Q: A tryptophan sits on a loop of the target, a UBP-type domain-containing protein. What does a minibinder need in order to fit around it?

The target: MSDDRAPADRWTVAADGGRPEGRTCSHTERAADGLGAFDGRGCEECVAAGSTWVHLRMCLVCGHVGCCDSSRGAHATAHYERSGHPLVRSVEPGETWAWCYTDEVFLLPAGP

The starting binder: QRPFNPRADRLYRRIYRRIRRRYPGIARELLRFYRRFRGYFSRRALLQEVFGILSRHGPQDLFREVLRQ

Folding the sequences together gives this model.
Amino acid sequence: MSDDRAPADRWTVAADGGRPEGRTCSHTERAADGLGAFDGRGCEECVAAGSTWVHLRMCLVCGHVGCCDSSRGAHATAHYERSGHPLVRSVEPGETWAWCYTDEVFLLPAGP
Amino acid sequence: QRPFNPRADRLYRRIYRRIRRRYPGIARELLRFYRRFRGYFSRRALLQEVFGILSRHGPQDLFREVLRQ
């Protein structure tokens, strides 16, 4: 079943999601339509350099796949710093969370 | 190389103590992360790992229990 909700309605701020007071997110509408399912590709920068990653993130604005902050390259964060695109999600199997760099909050898929 | 982060290390230890007895599988995965990076991680990196583990293993209300101040 595909999710055809508007981008802003696909994500909600996680309860107590990494911040003491909790926060709102004003950037969920930045998630693009039409990026498609993750196709299993690696971190773009790591593949080009012949290096490795720990975990993968996908930019919800443009589909860039970059490695996580625990990886040597931290390329998902570098992509945020370069592009201003505020949203990434995990593309590790079984993981459903996203992160907003700008608002510094975790996001989970919105319920039915 | 990222320097040792005492605040992130303390956060790890607080979370681990909360879960080790009641959720030993979750704790084992988090310990694996800790052994690999040993306090050389940011708070953001730790929390992203916690969210990953909780996504794979637990009901949604575990996020509140695990992440309380």

A: The structures and binding effects here are all computed, not measured. The binder's third helix lies against target Trp97 and Phe106, with charged partners such as Asp69 and Glu95 on either side. Swaps are always in the binder, and the residues they touch are the target's.

Q: What do Arg2Lys, Phe37Met, Phe51Leu and Arg56Ala do?

A: Arg2 grazes Asp69, Phe37 touches Ser70, Phe51 rests on Ala14, Trp97 and Phe106, and Arg56 forms a salt bridge with Glu95. Predicted binding is much weaker. Leu51 misses Ala14 and Ala56 cannot pair with Glu95; either loss could matter.

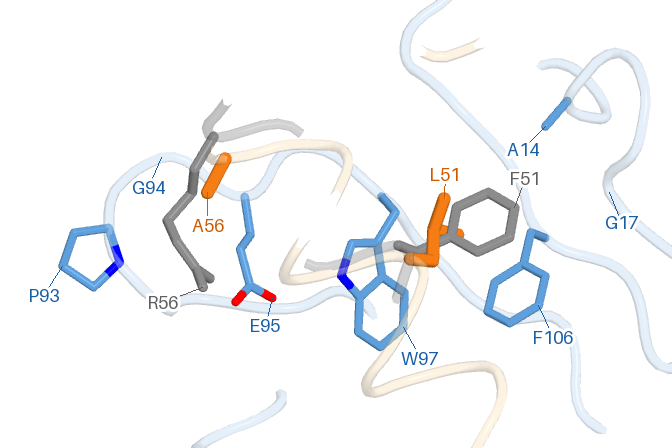
Phe51Leu and Arg56Ala near Ala14, Glu95, Trp97 and Phe106, with old side chains gray, new ones orange and target residues blue. Dashes in these pictures mark polar contacts in a single prediction; the discussion ignores those that don't recur across predictions.

Q: How about Gly52Arg with Phe63Gln?

A: Gly52 skims Glu95 and Trp97, and Phe63 skims Ala15 and Leu108. Computed binding goes down sharply. Arg52 gains a salt bridge to Glu95, but Gln63 finds no lasting partner and binder Arg36 leaves Val54. The bulky arginine may disturb the fit.

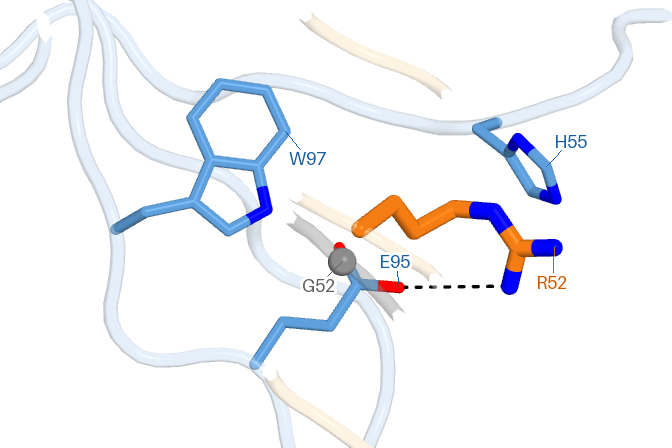
Gly52Arg beside target His55, Glu95 and Trp97.

Q: And Glu29Ala, Phe37Asn, Ser55Asp and Gln60Thr?

A: Glu29 has no steady partner, while Phe37 touches Ser70, Ser55 touches Glu95, and Gln60 touches Leu108. The set is predicted to boost binding, and this candidate becomes the parent sequence. Asn37 and Thr60 make lighter contact, but Asp55 hydrogen-bonds to Thr96 and to the backbone of Thr96 and Trp97. A carboxylate suits backbone NH groups, making it the likeliest contributor, though it is not isolated.

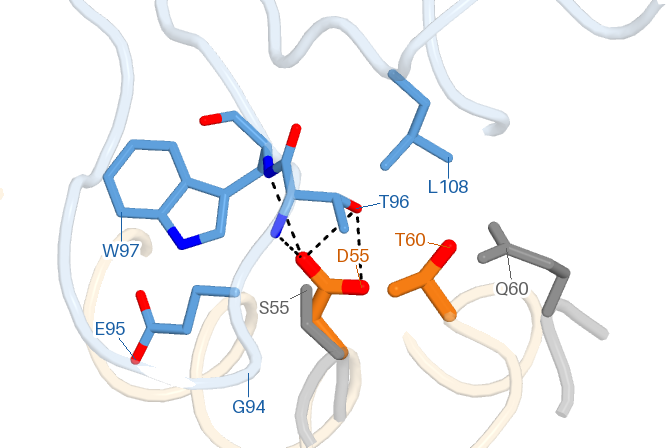
Ser55Asp and Gln60Thr with target Glu95, Thr96, Trp97 and Leu108.

Q: What happens with Arg2Gln and Glu49Leu?

A: In this parent sequence, Arg2 hydrogen-bonds to the backbone of Asp69 and Ser71, and Glu49 brushes His55. The pair is predicted to be very harmful. Leu49 still brushes His55, but Gln2 lets go, suggesting that arginine's long, charged side chain helps hold that target loop.

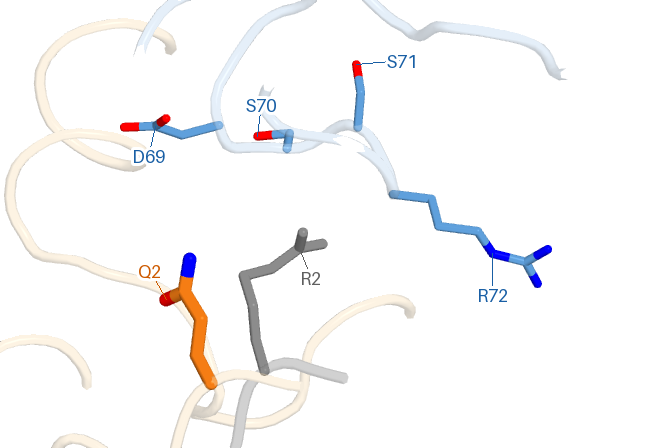
Arg2Gln near target Asp69, Ser70 and Ser71.

Q: What of Asn37Gln, Gln48Gly, Gly52Asn and Arg64Ser?

A: Asn37 grazes Ser70, Gln48 lies on Trp97 and Phe106, Gly52 skims Glu95 and Trp97, and Arg64 meets Asp16 and Gly17. Predicted binding is far weaker, with no reliable placement of the binder. Glycine at 48 might both strip away packing and loosen the helix.

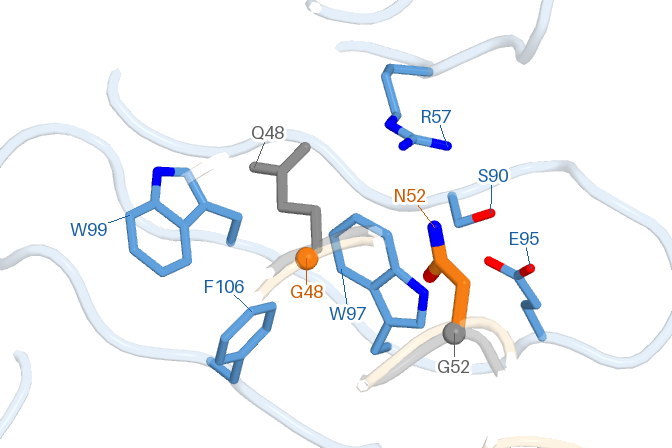
Gln48Gly and Gly52Asn, overlaid on the parent pose, near target Glu95, Trp97 and Phe106.

Q: Suppose the swaps are Phe51Tyr, Gly52Ser, Asp55Ala and Leu67Phe?

A: Phe51 now reaches Leu108 too, Gly52 skims Glu95 and Trp97, Asp55 grips Thr96 and Trp97, and Leu67 grazes Gly17 and Gly18. Computed binding goes down steeply. Ser52 bonds to Glu95, but Tyr51 loses Ala14 and Leu108, and Ala55 cannot keep aspartate's hydrogen bonds. Both losses probably count.

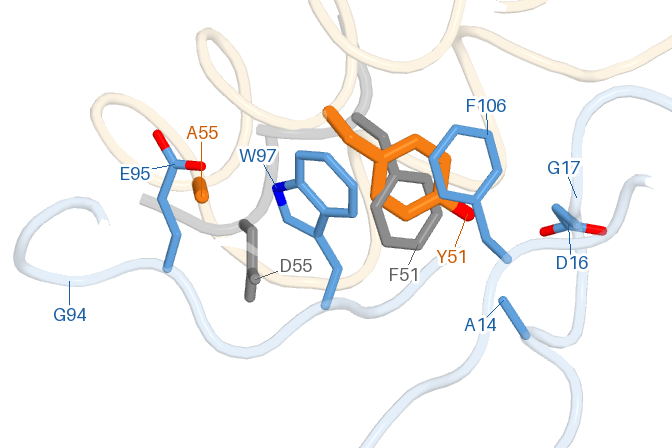
Phe51Tyr and Asp55Ala among target Ala14, Glu95, Trp97 and Phe106.

Q: How do Arg2Pro and Arg38Gly fare?

A: Arg2 holds the Asp69 loop, while Arg38, in a binder loop, has no regular partner. They are predicted to diminish binding greatly, and the pose is uncertain. Proline cannot donate arginine's hydrogen bonds, though the glycine could also unsettle the fold.

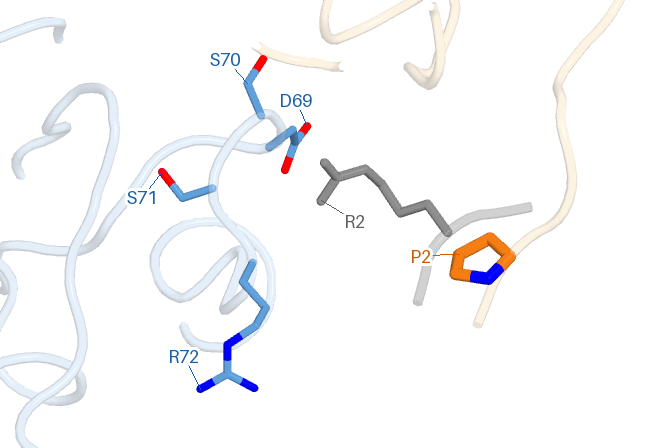
Arg2Pro, overlaid on the parent pose, near target Asp69, Ser70 and Ser71.

Q: And Arg2Pro alongside Arg21Ser, Gly25Glu and Tyr34Glu?

A: Of these, only Arg2 steadily touches the target, at Asp69, Ser70 and Ser71. Predicted binding is much weaker, again without a dependable pose. The shared proline is a suspect, but the helix swaps may contribute.

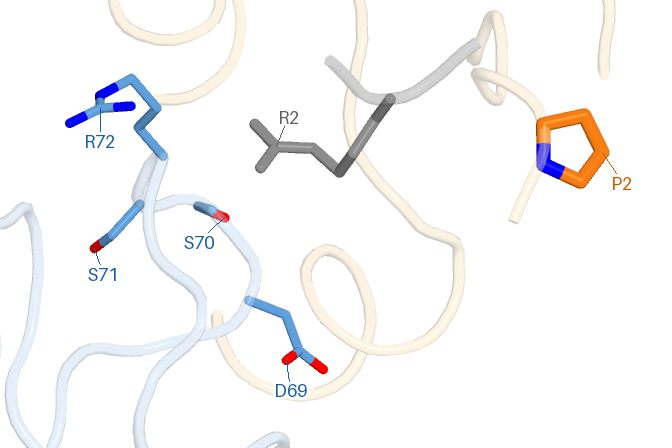
Arg2Pro, superimposed on the parent pose, beside target Asp69 through Arg72.

Q: What about Phe51Ile with Thr60Ser?

A: Phe51 spans Ala14, Trp97, Phe106 and Leu108, and Thr60 brushes Leu108. This candidate is predicted to be strongly harmful. Ile51 keeps only the two aromatic partners, and Ser60 loses contact. Being hydrophobic seems insufficient at 51; the ring's shape may matter.

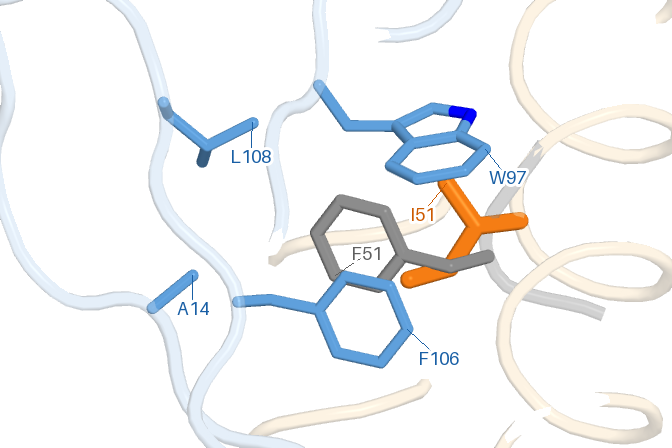
Phe51Ile with target Ala14, Trp97, Phe106 and Leu108.

Q: Where do Arg2Ile, Arg43Trp, Ala45Leu and Leu47Val lead?

A: Arg2 holds the Asp69 loop, Arg43 sits near the similarly charged Arg19, Ala45 grazes Asp69 and Ser70, and Leu47 rests on Phe106. Computed binding goes down. Trp43 reaches Gly18 and Val47 adds Trp99, but the binder shifts, its Arg44 leaving Thr77 and its Phe51 leaving Ala14. Those losses, with Ile2's faint contact, may outweigh the new packing.

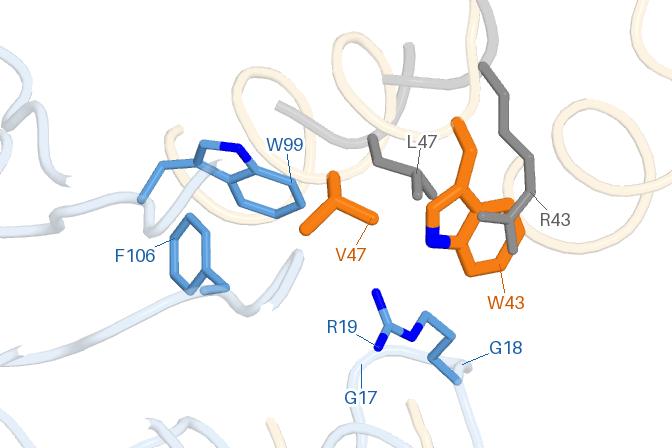
Arg43Trp and Leu47Val near target Gly18, Arg19, Trp99 and Phe106.

Q: What comes of Gly25Glu and Pro59Arg?

A: Neither old residue, in the binder's second and fourth helices, has a steady partner. The pair is predicted to be helpful, and joins the parent sequence. The new residues have none either, so contacts don't explain it. Replacing glycine and proline might stabilize the helices.

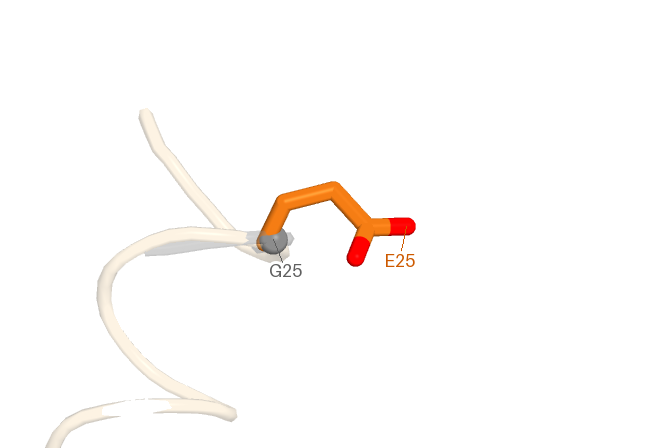
Gly25Glu, with no target residue close enough to draw.

Q: And Arg44Pro with Glu49Asp?

A: Arg44 forms a salt bridge with Asp69, hydrogen-bonds to Thr77 and lies against Trp99 and Tyr101; Glu49 brushes His55. Predicted binding is weaker. Asp49 bonds to Ser70, but Pro44 merely grazes Asp69. Losing a side chain that serves both acidic and aromatic partners is the likely cost.

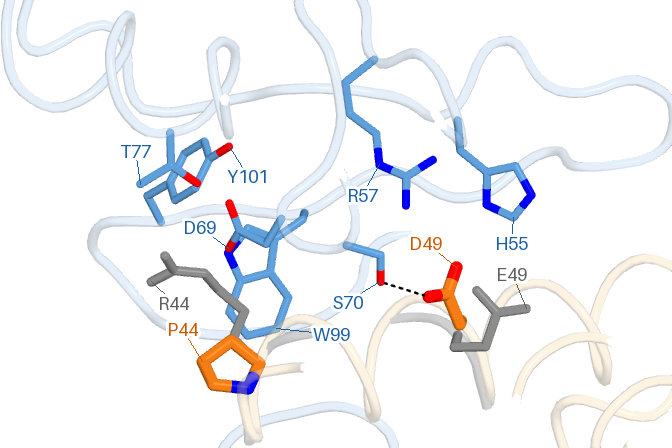
Arg44Pro and Glu49Asp among target Asp69, Ser70, Thr77, Trp99 and Tyr101.

Q: How do Arg43Gln and Phe51Ser compare?

A: Arg43 faces Arg19, and Phe51 covers its hydrophobic patch. The swaps are predicted to diminish binding. Gln43 removes the like-charge pairing, but Ser51 loses Ala14 and Leu108, and binder Phe63 moves from Phe106 to Ala14. Serine probably leaves the patch underfilled.

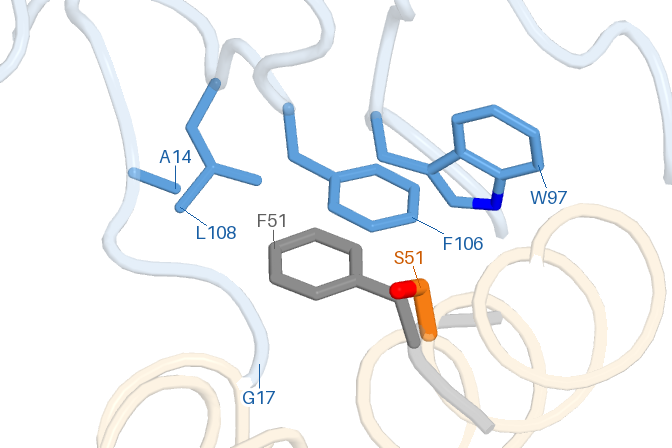
Phe51Ser with target Ala14, Trp97, Phe106 and Leu108.

Q: What about Asn37His and Gly52Ser?

A: Asn37 lightly touches Ser70, as Gly52 does Glu95 and Trp97. The pair is predicted to be harmless, but brings no clear gain and is not kept. His37 settles against Ser70, and Ser52 hydrogen-bonds to Glu95 and Trp97. Serine apparently fits here, though extra bonds need not pay off.

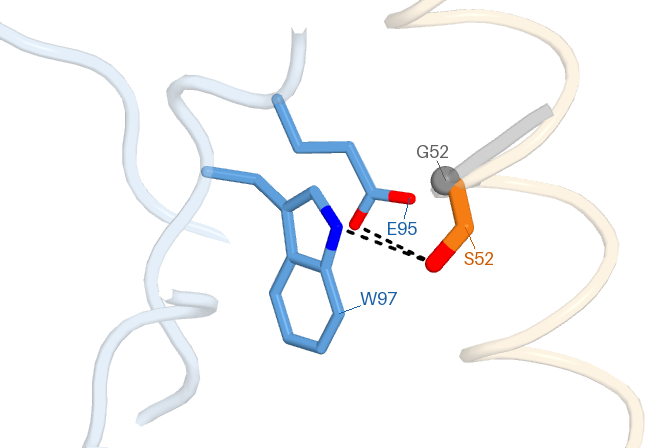
Gly52Ser beside target Glu95 and Trp97.

Q: And Arg43His with Phe63Tyr?

A: Arg43 is near Arg19, and Phe63 now lies on Gly17, Gly18 and Phe106. Computed binding is about unchanged, so the parent sequence stays. His43 has no steady partner, while Tyr63 keeps Gly18 and Phe106. Either ring seems acceptable, and easing the charge repulsion shows no evident benefit.

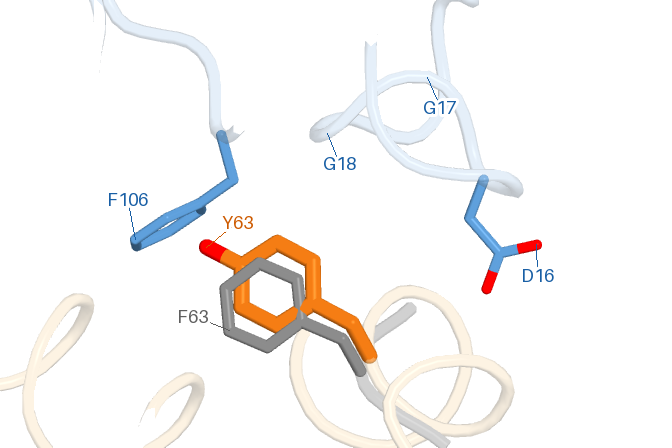
Phe63Tyr near target Gly17, Gly18 and Phe106.

Q: What do Asp61Phe and Leu62Ser do?

A: Asp61 grazes Asp16, and Leu62 has no lasting target contact. Computed binding goes down. Phe61 still only grazes Asp16 and Ser62 bonds to it, but binder Phe63 leaves Phe106. Leucine may have helped position the fourth helix.

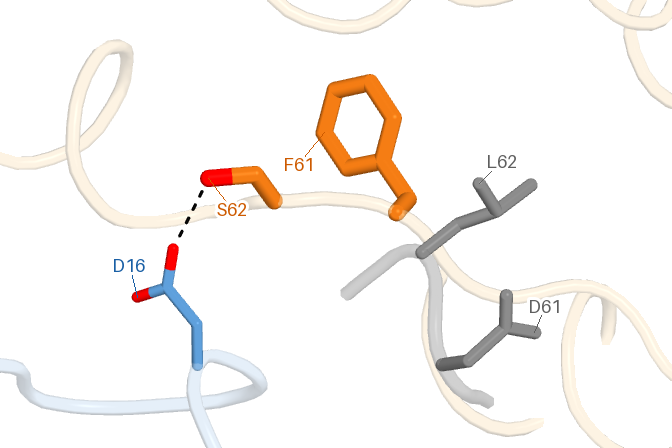
Asp61Phe and Leu62Ser near target Asp16, with the old binder overlaid on the new pose.

Q: Which design comes out best?

A: The one carrying Gly25Glu, Glu29Ala, Phe37Asn, Ser55Asp, Pro59Arg and Gln60Thr. Its predicted binding is much stronger than the starting binder's, and its interface is modelled with confidence.

Its sequence: QRPFNPRADRLYRRIYRRIRRRYPEIARALLRFYRRNRGYFSRRALLQEVFGILDRHGRTDLFREVLRQ

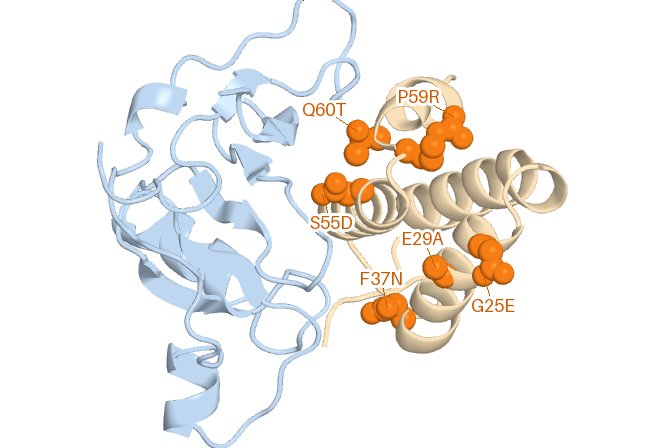
The whole final complex, with the target pale blue, the binder pale orange and side chains that differ from the start as orange spheres.

Q: So what does this target want?

A: The predictions favor a helix carrying phenylalanine at 51 over target Ala14, Trp97, Phe106 and Leu108, supported by binder Leu47 and Gln48. Around it, they favor arginine at 44 for Asp69 and Thr77, aspartate at 55 for the Thr96 and Trp97 backbone, and arginine at 56 for Glu95. Position 63 suits an aromatic ring, and binder Arg64 lies against Asp16.

They argue against proline at 44, large residues at 52 and replacing Phe51. Arg2 also looks worth keeping: it is not among the final design's main contacts, but every candidate replacing it has weaker predicted binding. Since swaps always come in groups, each single-position preference remains an inference.